Substitutions in a nanobody designed against the acetolactate synthase small subunit

The target was the acetolactate synthase small subunit from Bacteroidota, possibly one domain of it: MKEKRFKLSVFTENMPGMLSRITIIFTRRKINIESLNVSESEVKGISRFKIVVHTSEEQIIKITKQLEKQVDVLKANYYSESDMLLQGLEGTKFSKNTIN

The starting nanobody, numbered sequentially along its chain, was: QVQLQESGGGLVQPGGSLRLSCAASGTGARIAAAGWYRQAPGKERELVASIIVKGEKDYAESVEGRFTISRDNVKNTLYLQMNSLKPEDTAMYYCRDELTESWGQGTQVTVSS

Predicted complex (target, then binder):
Amino acid sequence: MKEKRFKLSVFTENMPGMLSRITIIFTRRKINIESLNVSESEVKGISRFKIVVHTSEEQIIKITKQLEKQVDVLKANYYSESDMLLQGLEGTKFSKNTIN
Amino acid sequence: QVQLQESGGGLVQPGGSLRLSCAASGTGARIAAAGWYRQAPGKERELVASIIVKGEKDYAESVEGRFTISRDNVKNTLYLQMNSLKPEDTAMYYCRDELTESWGQGTQVTVSS
């Protein structure tokens, strides 16, 4: 199983208890969180969690789907470190195509 | 994958109006939370207007009362109506889908006599 470093961007509306609900998803899968940053996004009323983990792509896909099922989670995006380095751009614009 | 394309920019005289459009396309494209940003030469990109999932709108002080953001959920299109334009509004204007973190390529707005 090949592990990579992934960055997740998780957007939420409600802050109370959200940190615990998000982090437990990783704890139950025994995945260590390398870093976590929470901030209000530039758009008022939306918070962004930036989470860095080292795991398999299979696991990050499952984590992303589970996050999007949580109440008050609007979107969960993931980016591999190699994808970000190759594109040098914001993650979603360059995932698997060059059109934008 | 969501792609964004801005249009509607151009050259306009002070006091004039323009309407910018941002069309979203791609599988599952939907603009739920989005914003318009602008970047003038030598300046940092700044948020001008935003709209969130529930429809609440917010504006930079410099454009409040003059600009209106709106969304057409059927066409998956974001709009920016710009009235009473001033030379200081000259910039490249970008739309952004805040949830997918996608940017458009930008459309130039130039306000000059």

All structures and outcomes below reflect a model's prediction of the interface, and none was measured in a laboratory.

The first variant carried T100N in CDR3 and was a better predicted binder than the starting design. Threonine had only grazed the target's K75, N77 and Y79, whereas asparagine formed a hydrogen bond to K75. The pose shifted, and the binder's E101 gained a hydrogen bond to the target's N77. The longer reach of the amide probably suited this polar part of the target's strands. This variant became the running best.

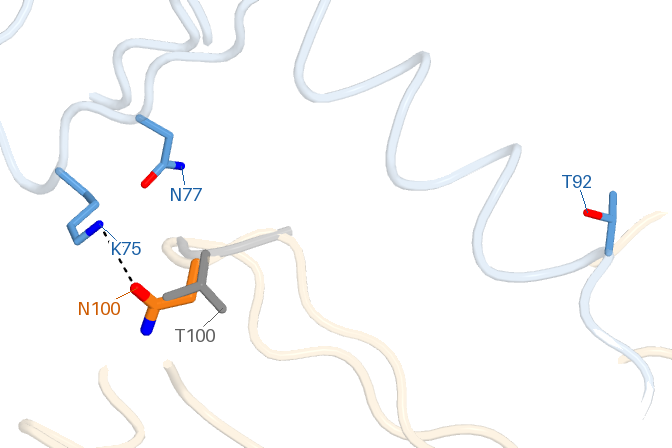
T100N and the target's K75, N77 and T92, with the old side chain in gray, the new one in orange and target residues in blue. These views use one predicted model apiece and draw its polar contacts as dashes; some don't hold up in repeat predictions, and the text doesn't count them.

S50N, in CDR2, left predicted binding about unchanged. Serine had rested against V43 in a target loop, while asparagine hydrogen-bonded to the backbone of neighboring E42. As the pose adjusted, the binder's I52 came to lie against V43, but its framework residue Y37 lost a hydrogen bond to E42. Gains and losses apparently cancelled, and serine was retained.

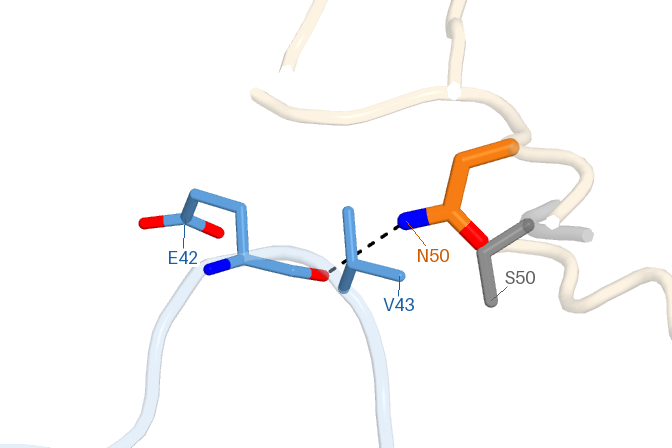
S50N beside the target's E42 and V43.

With E101G in CDR3, predicted affinity fell sharply. The glutamate had hydrogen-bonded to the target's S9, N77 and Y79, lain against F11 and formed a salt bridge with R48. Glycine has no side chain to do any of this, and the model could no longer place the binder with confidence. The glutamate appeared to anchor the loop on the target's strands.

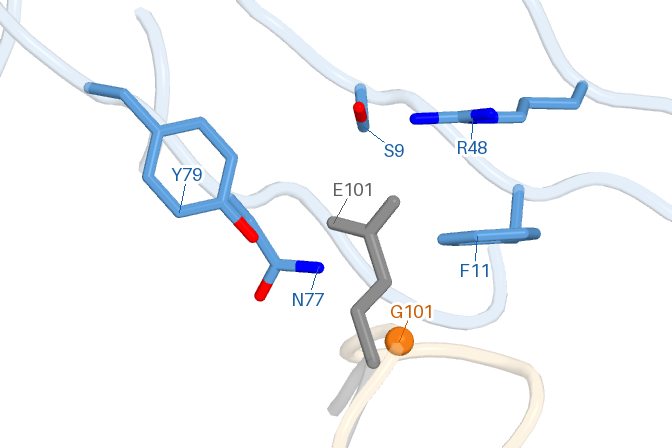
E101G laid onto the earlier pose, with the target's S9, F11, R48, N77 and Y79.

S50V came out behind the running best in the prediction. Although more hydrophobic than serine, valine made only marginal contact with the target's V43. In the shifted pose the binder's I52 reached V43, but Y37 lost its hydrogen bond to the target's E42 and L99 drew away from the target's L74. The branched, nonpolar side chain may have seated the binder less well, at a cost to contacts some distance away.

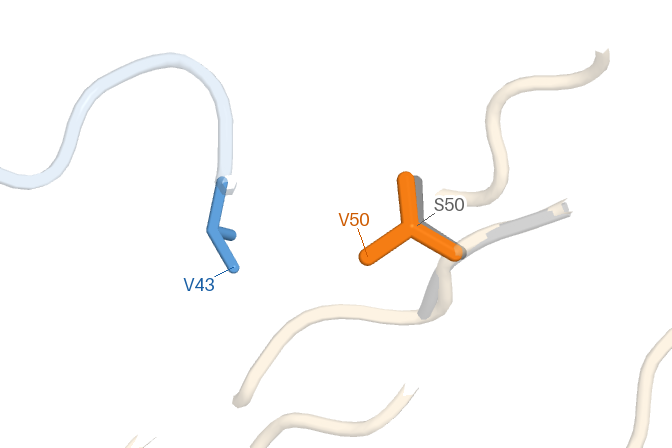
S50V and the target's V43, with the old binder laid onto the new pose.

Predicted affinity rose with A33V in CDR1. Alanine had scarcely reached the target's I46, whereas valine, with a shift in pose, nestled against V43 in the same loop. Its additional methyl groups plausibly filled a small space beside this hydrophobic residue. A33V joined T100N in the running best.

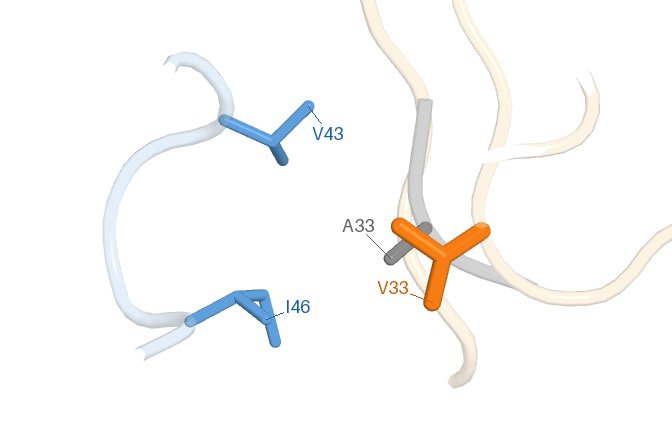
A33V next to the target's V43 and I46.

The CDR2 substitution D58T made no appreciable difference to predicted binding. Aspartate had lain against the target's K44 and formed a salt bridge with it, while threonine hardly touched the lysine in the adjusted pose. The ion pair therefore seemed to contribute little, as is common when charges can be solvated by water instead. Aspartate stayed in place.

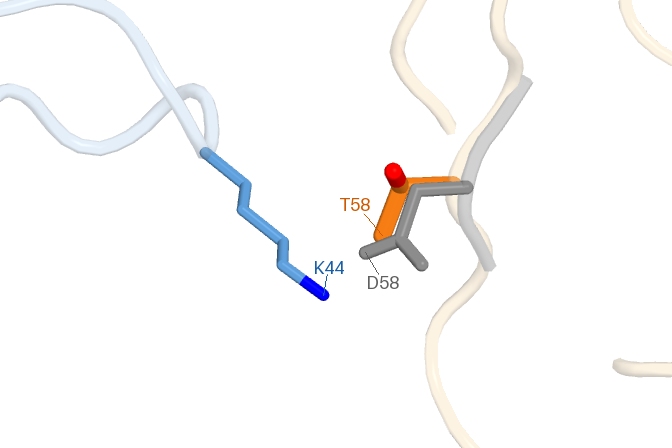
D58T near the target's K44.

The E101Y variant was a much poorer predicted binder. No reliable pose emerged to replace the one in which glutamate engaged the target's S9, F11, R48, N77 and Y79. Tyrosine can form hydrogen bonds and might in principle stack with F11, but it is bulky and uncharged, and it presumably could not stand in for a carboxylate beside R48.

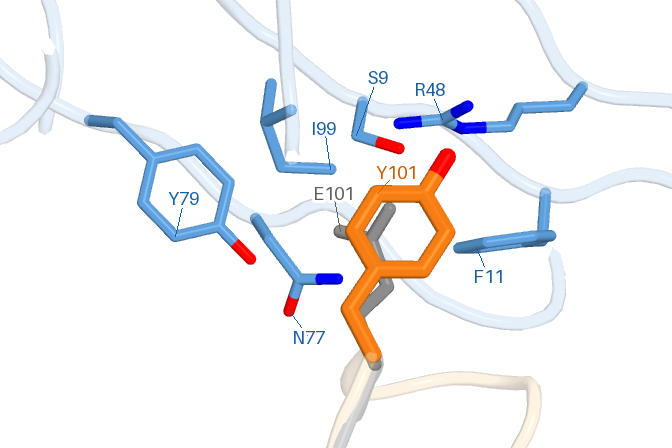
E101Y laid onto the earlier pose, with the target's S9, F11, R48, N77, Y79 and I99.

L99D, in CDR3, greatly reduced predicted binding. Leucine had sat against the target's F11, L74 and K75, with its backbone hydrogen-bonded to N77. The aspartate variant had no dependable placement. Despite the nearby lysine, this patch probably called for a nonpolar side chain, since a carboxylate pressed against phenylalanine and leucine would give up its water for little in return.

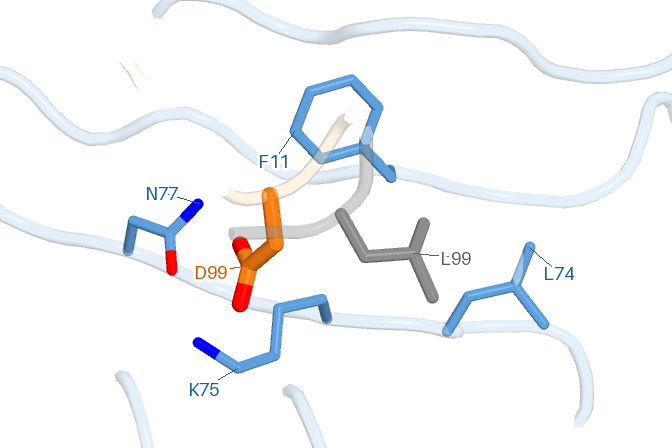
L99D laid onto the earlier pose, with the target's F11, L74, K75 and N77.

For E101K, predicted affinity was far lower than for the running best, and the binder's position was left uncertain. Lysine put a positive charge where glutamate had paired with the target's R48, and it could not accept hydrogen bonds from S9, N77 or Y79. Repulsion may have added to the damage, although the neutral replacements suggested that losing the glutamate was enough.

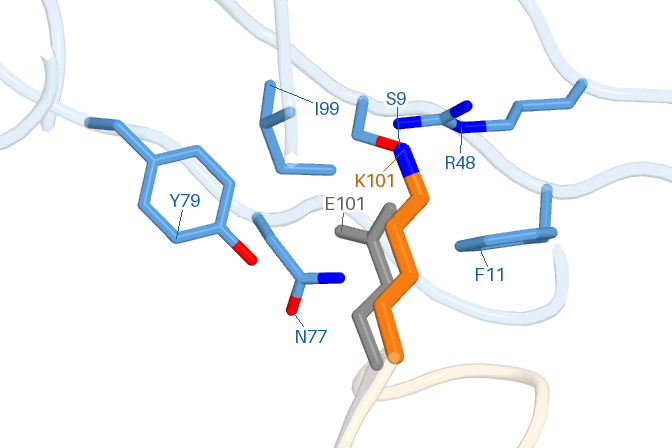
E101K laid onto the earlier pose, with the target's S9, F11, R48, N77, Y79 and I99.

E101V came out far behind in the prediction, also without a trustworthy pose. Valine might have offered nonpolar surface to the target's F11, but it had no means of keeping the hydrogen bonds or the salt bridge. Small, aromatic, basic and aliphatic residues had now all fared badly here, which pointed to a specific need for the acidic side chain.

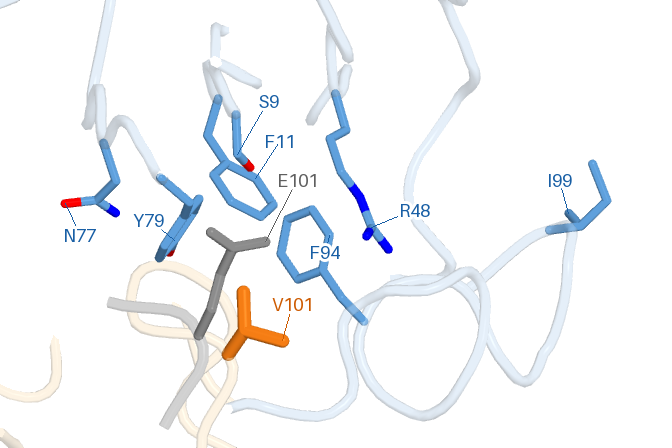
E101V among the target's S9, F11, R48, N77, Y79, F94 and I99.

S50L caused predicted affinity to fall steeply. Serine had fitted against the target's V43, but with leucine the model found no convincing arrangement of the complex. Size alone was an unlikely explanation, because the only slightly smaller asparagine had been tolerated. The position seemed to accept extra bulk only from a side chain that could also form a hydrogen bond.

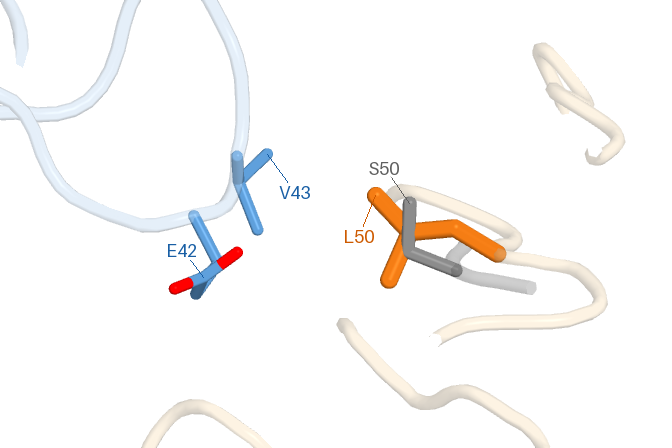
S50L beside the target's E42 and V43.

S50G gave a poorer predicted binder. The pose moved, and glycine kept only a trace of the contact that serine had made with the target's V43. Removing the side chain may have left a gap or loosened the local backbone. Taken together, the results at this position suggested a preference for a compact polar residue.

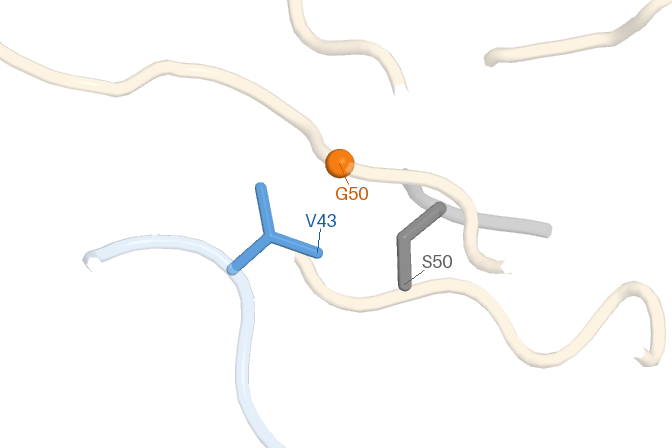
S50G and the target's V43.

With I52W in CDR2, predicted binding was strongly reduced. Isoleucine had only brushed the target's V43 and K44, so there was little direct contact to lose, yet the tryptophan variant could not be positioned reliably. The large, rigid indole probably did not fit beside the target loop. A residue that adds little to an interface can still be limited in size.

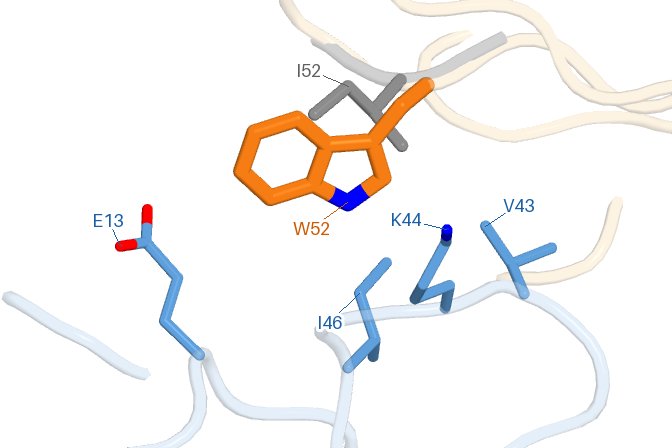
I52W with the target's E13, V43, K44 and I46.

Predicted affinity was lower with V33P. Valine had contacted the target's V43, whereas proline met I46 and L74 in a shifted pose. The binder's I52 gained contact with the target's E13 and I46, and the backbone of its V53 hydrogen-bonded to E13. In CDR3, however, L99 lost its backbone hydrogen bond to N77, and E101 lost both its hydrogen bond to S9 and its contact with F11. The new contacts apparently did not repay this weakening of the anchor.

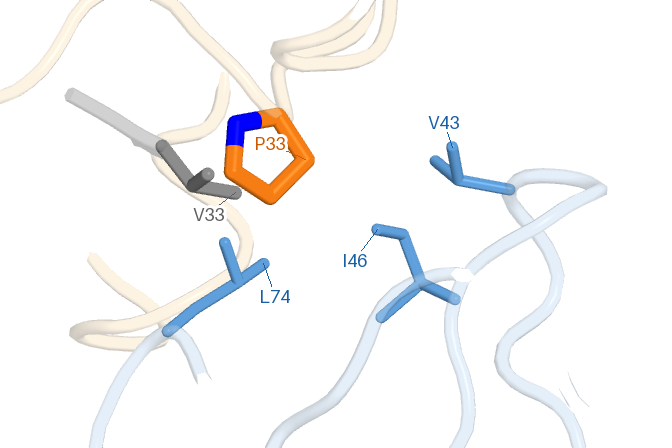
V33P with the target's V43, I46 and L74.

The I52L variant came out about level with the running best in the prediction. Where isoleucine had skimmed the target's V43 and K44, leucine settled against I46, but the accompanying shift took the binder's V33 off V43. One hydrophobic contact seemed to have been traded for another, and isoleucine was kept.

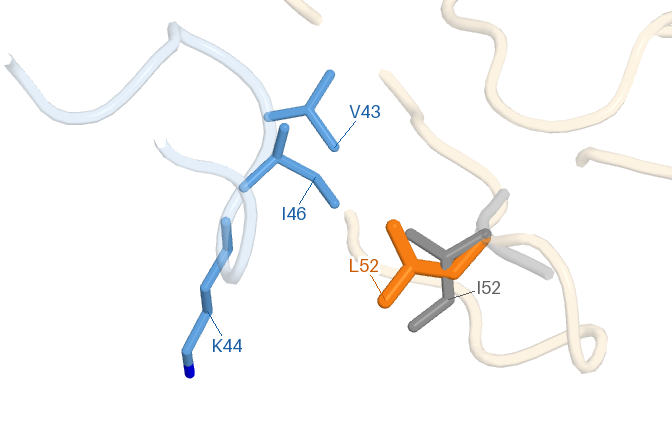
I52L near the target's V43, K44 and I46.

V33L made the nanobody a far poorer predicted binder. Leucine preserved the contact that valine had made with the target's V43 and added one with I46, so the contacts did not explain the result. Crowding or strain from the longer side chain was a possibility. Of alanine, valine, proline and leucine, valine gave the most favorable prediction.

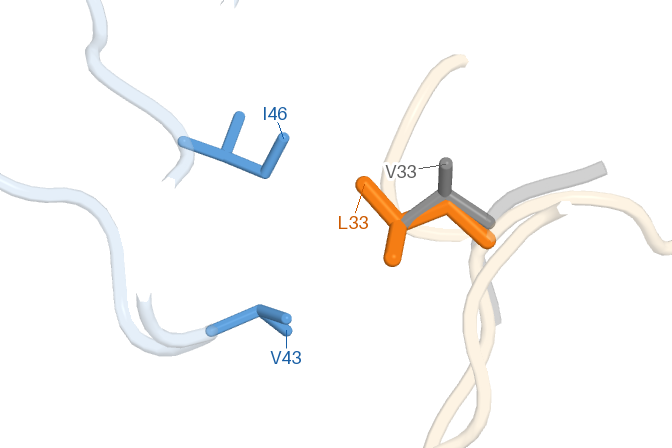
V33L against the target's V43 and I46.

Predicted affinity dropped a long way with D58L. Leucine still touched the target's K44, but without the salt bridge that aspartate had made. The pose changed, separating the binder's framework residue L47 from the target's E42 and its S50 from V43. Because threonine had given up the salt bridge at no evident cost, the likelier cause was a larger nonpolar side chain disturbing the fit along this loop.

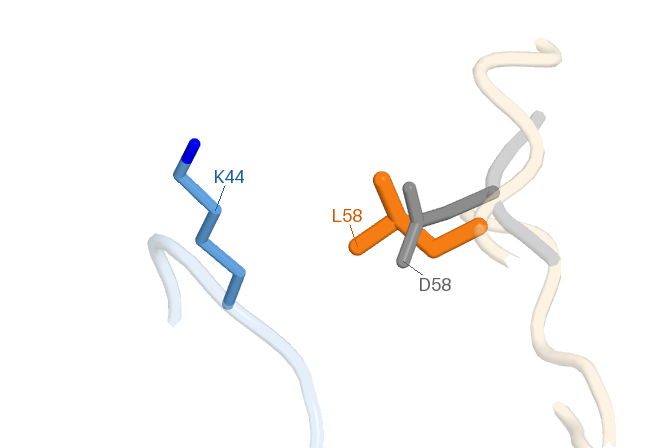
D58L beside the target's K44.

E98V, in CDR3, improved predicted binding. Glutamate had lain against the target's V43 alone, whereas valine contacted F11, E42 and V43, spanning strand and loop. In the shifted pose the binder's R96 gained a salt bridge with E42, although L47 lost its contact with that residue. Valine probably suited the hydrophobic surface better, and removing a negative charge near E42 may have helped R96 pair with it. The substitution was carried forward.

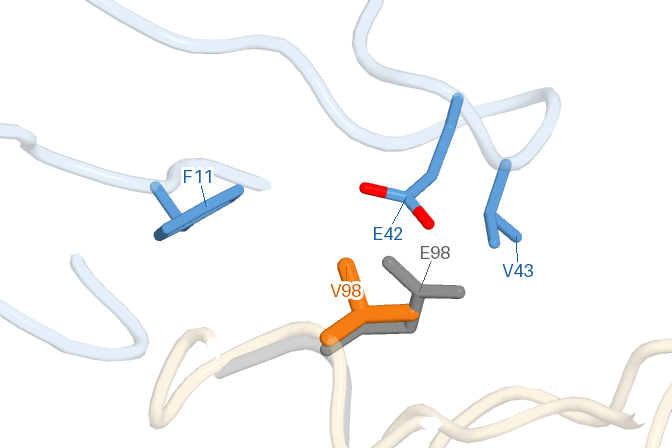
E98V with the target's F11, E42 and V43.

The best design overall combined A33V, E98V and T100N. It was a far better predicted binder than the starting nanobody, although its interface was modelled with only moderate confidence. Its sequence was: QVQLQESGGGLVQPGGSLRLSCAASGTGARIAVAGWYRQAPGKERELVASIIVKGEKDYAESVEGRFTISRDNVKNTLYLQMNSLKPEDTAMYYCRDVLNESWGQGTQVTVSS

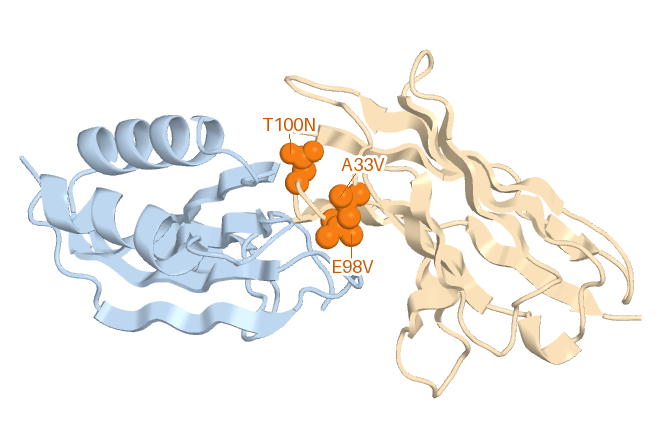
The final complex, with the target in pale blue, the binder in pale orange and the side chains that differ from the start as orange spheres.

For this target, the predictions favored an interface carried by CDR3 on the target's strands. Binder position 101 needed glutamate to pair with the target's R48 and hydrogen-bond to S9, N77 and Y79. Position 99 favored hydrophobic leucine against F11, L74 and K75, and position 100 an asparagine able to bond to K75. At the target loop, the predictions favored valine at binder positions 33 and 98 and a compact polar residue at 50, gathered around V43, with the binder's Y37 and R96 engaging E42. Position 52 accepted isoleucine or leucine, and position 58 aspartate or threonine. The changes to avoid, as modelled, were replacement of E101, an acidic residue at 99, proline at 33, glycine or valine at 50, and bulky hydrophobic side chains at 33, 50, 52 or 58.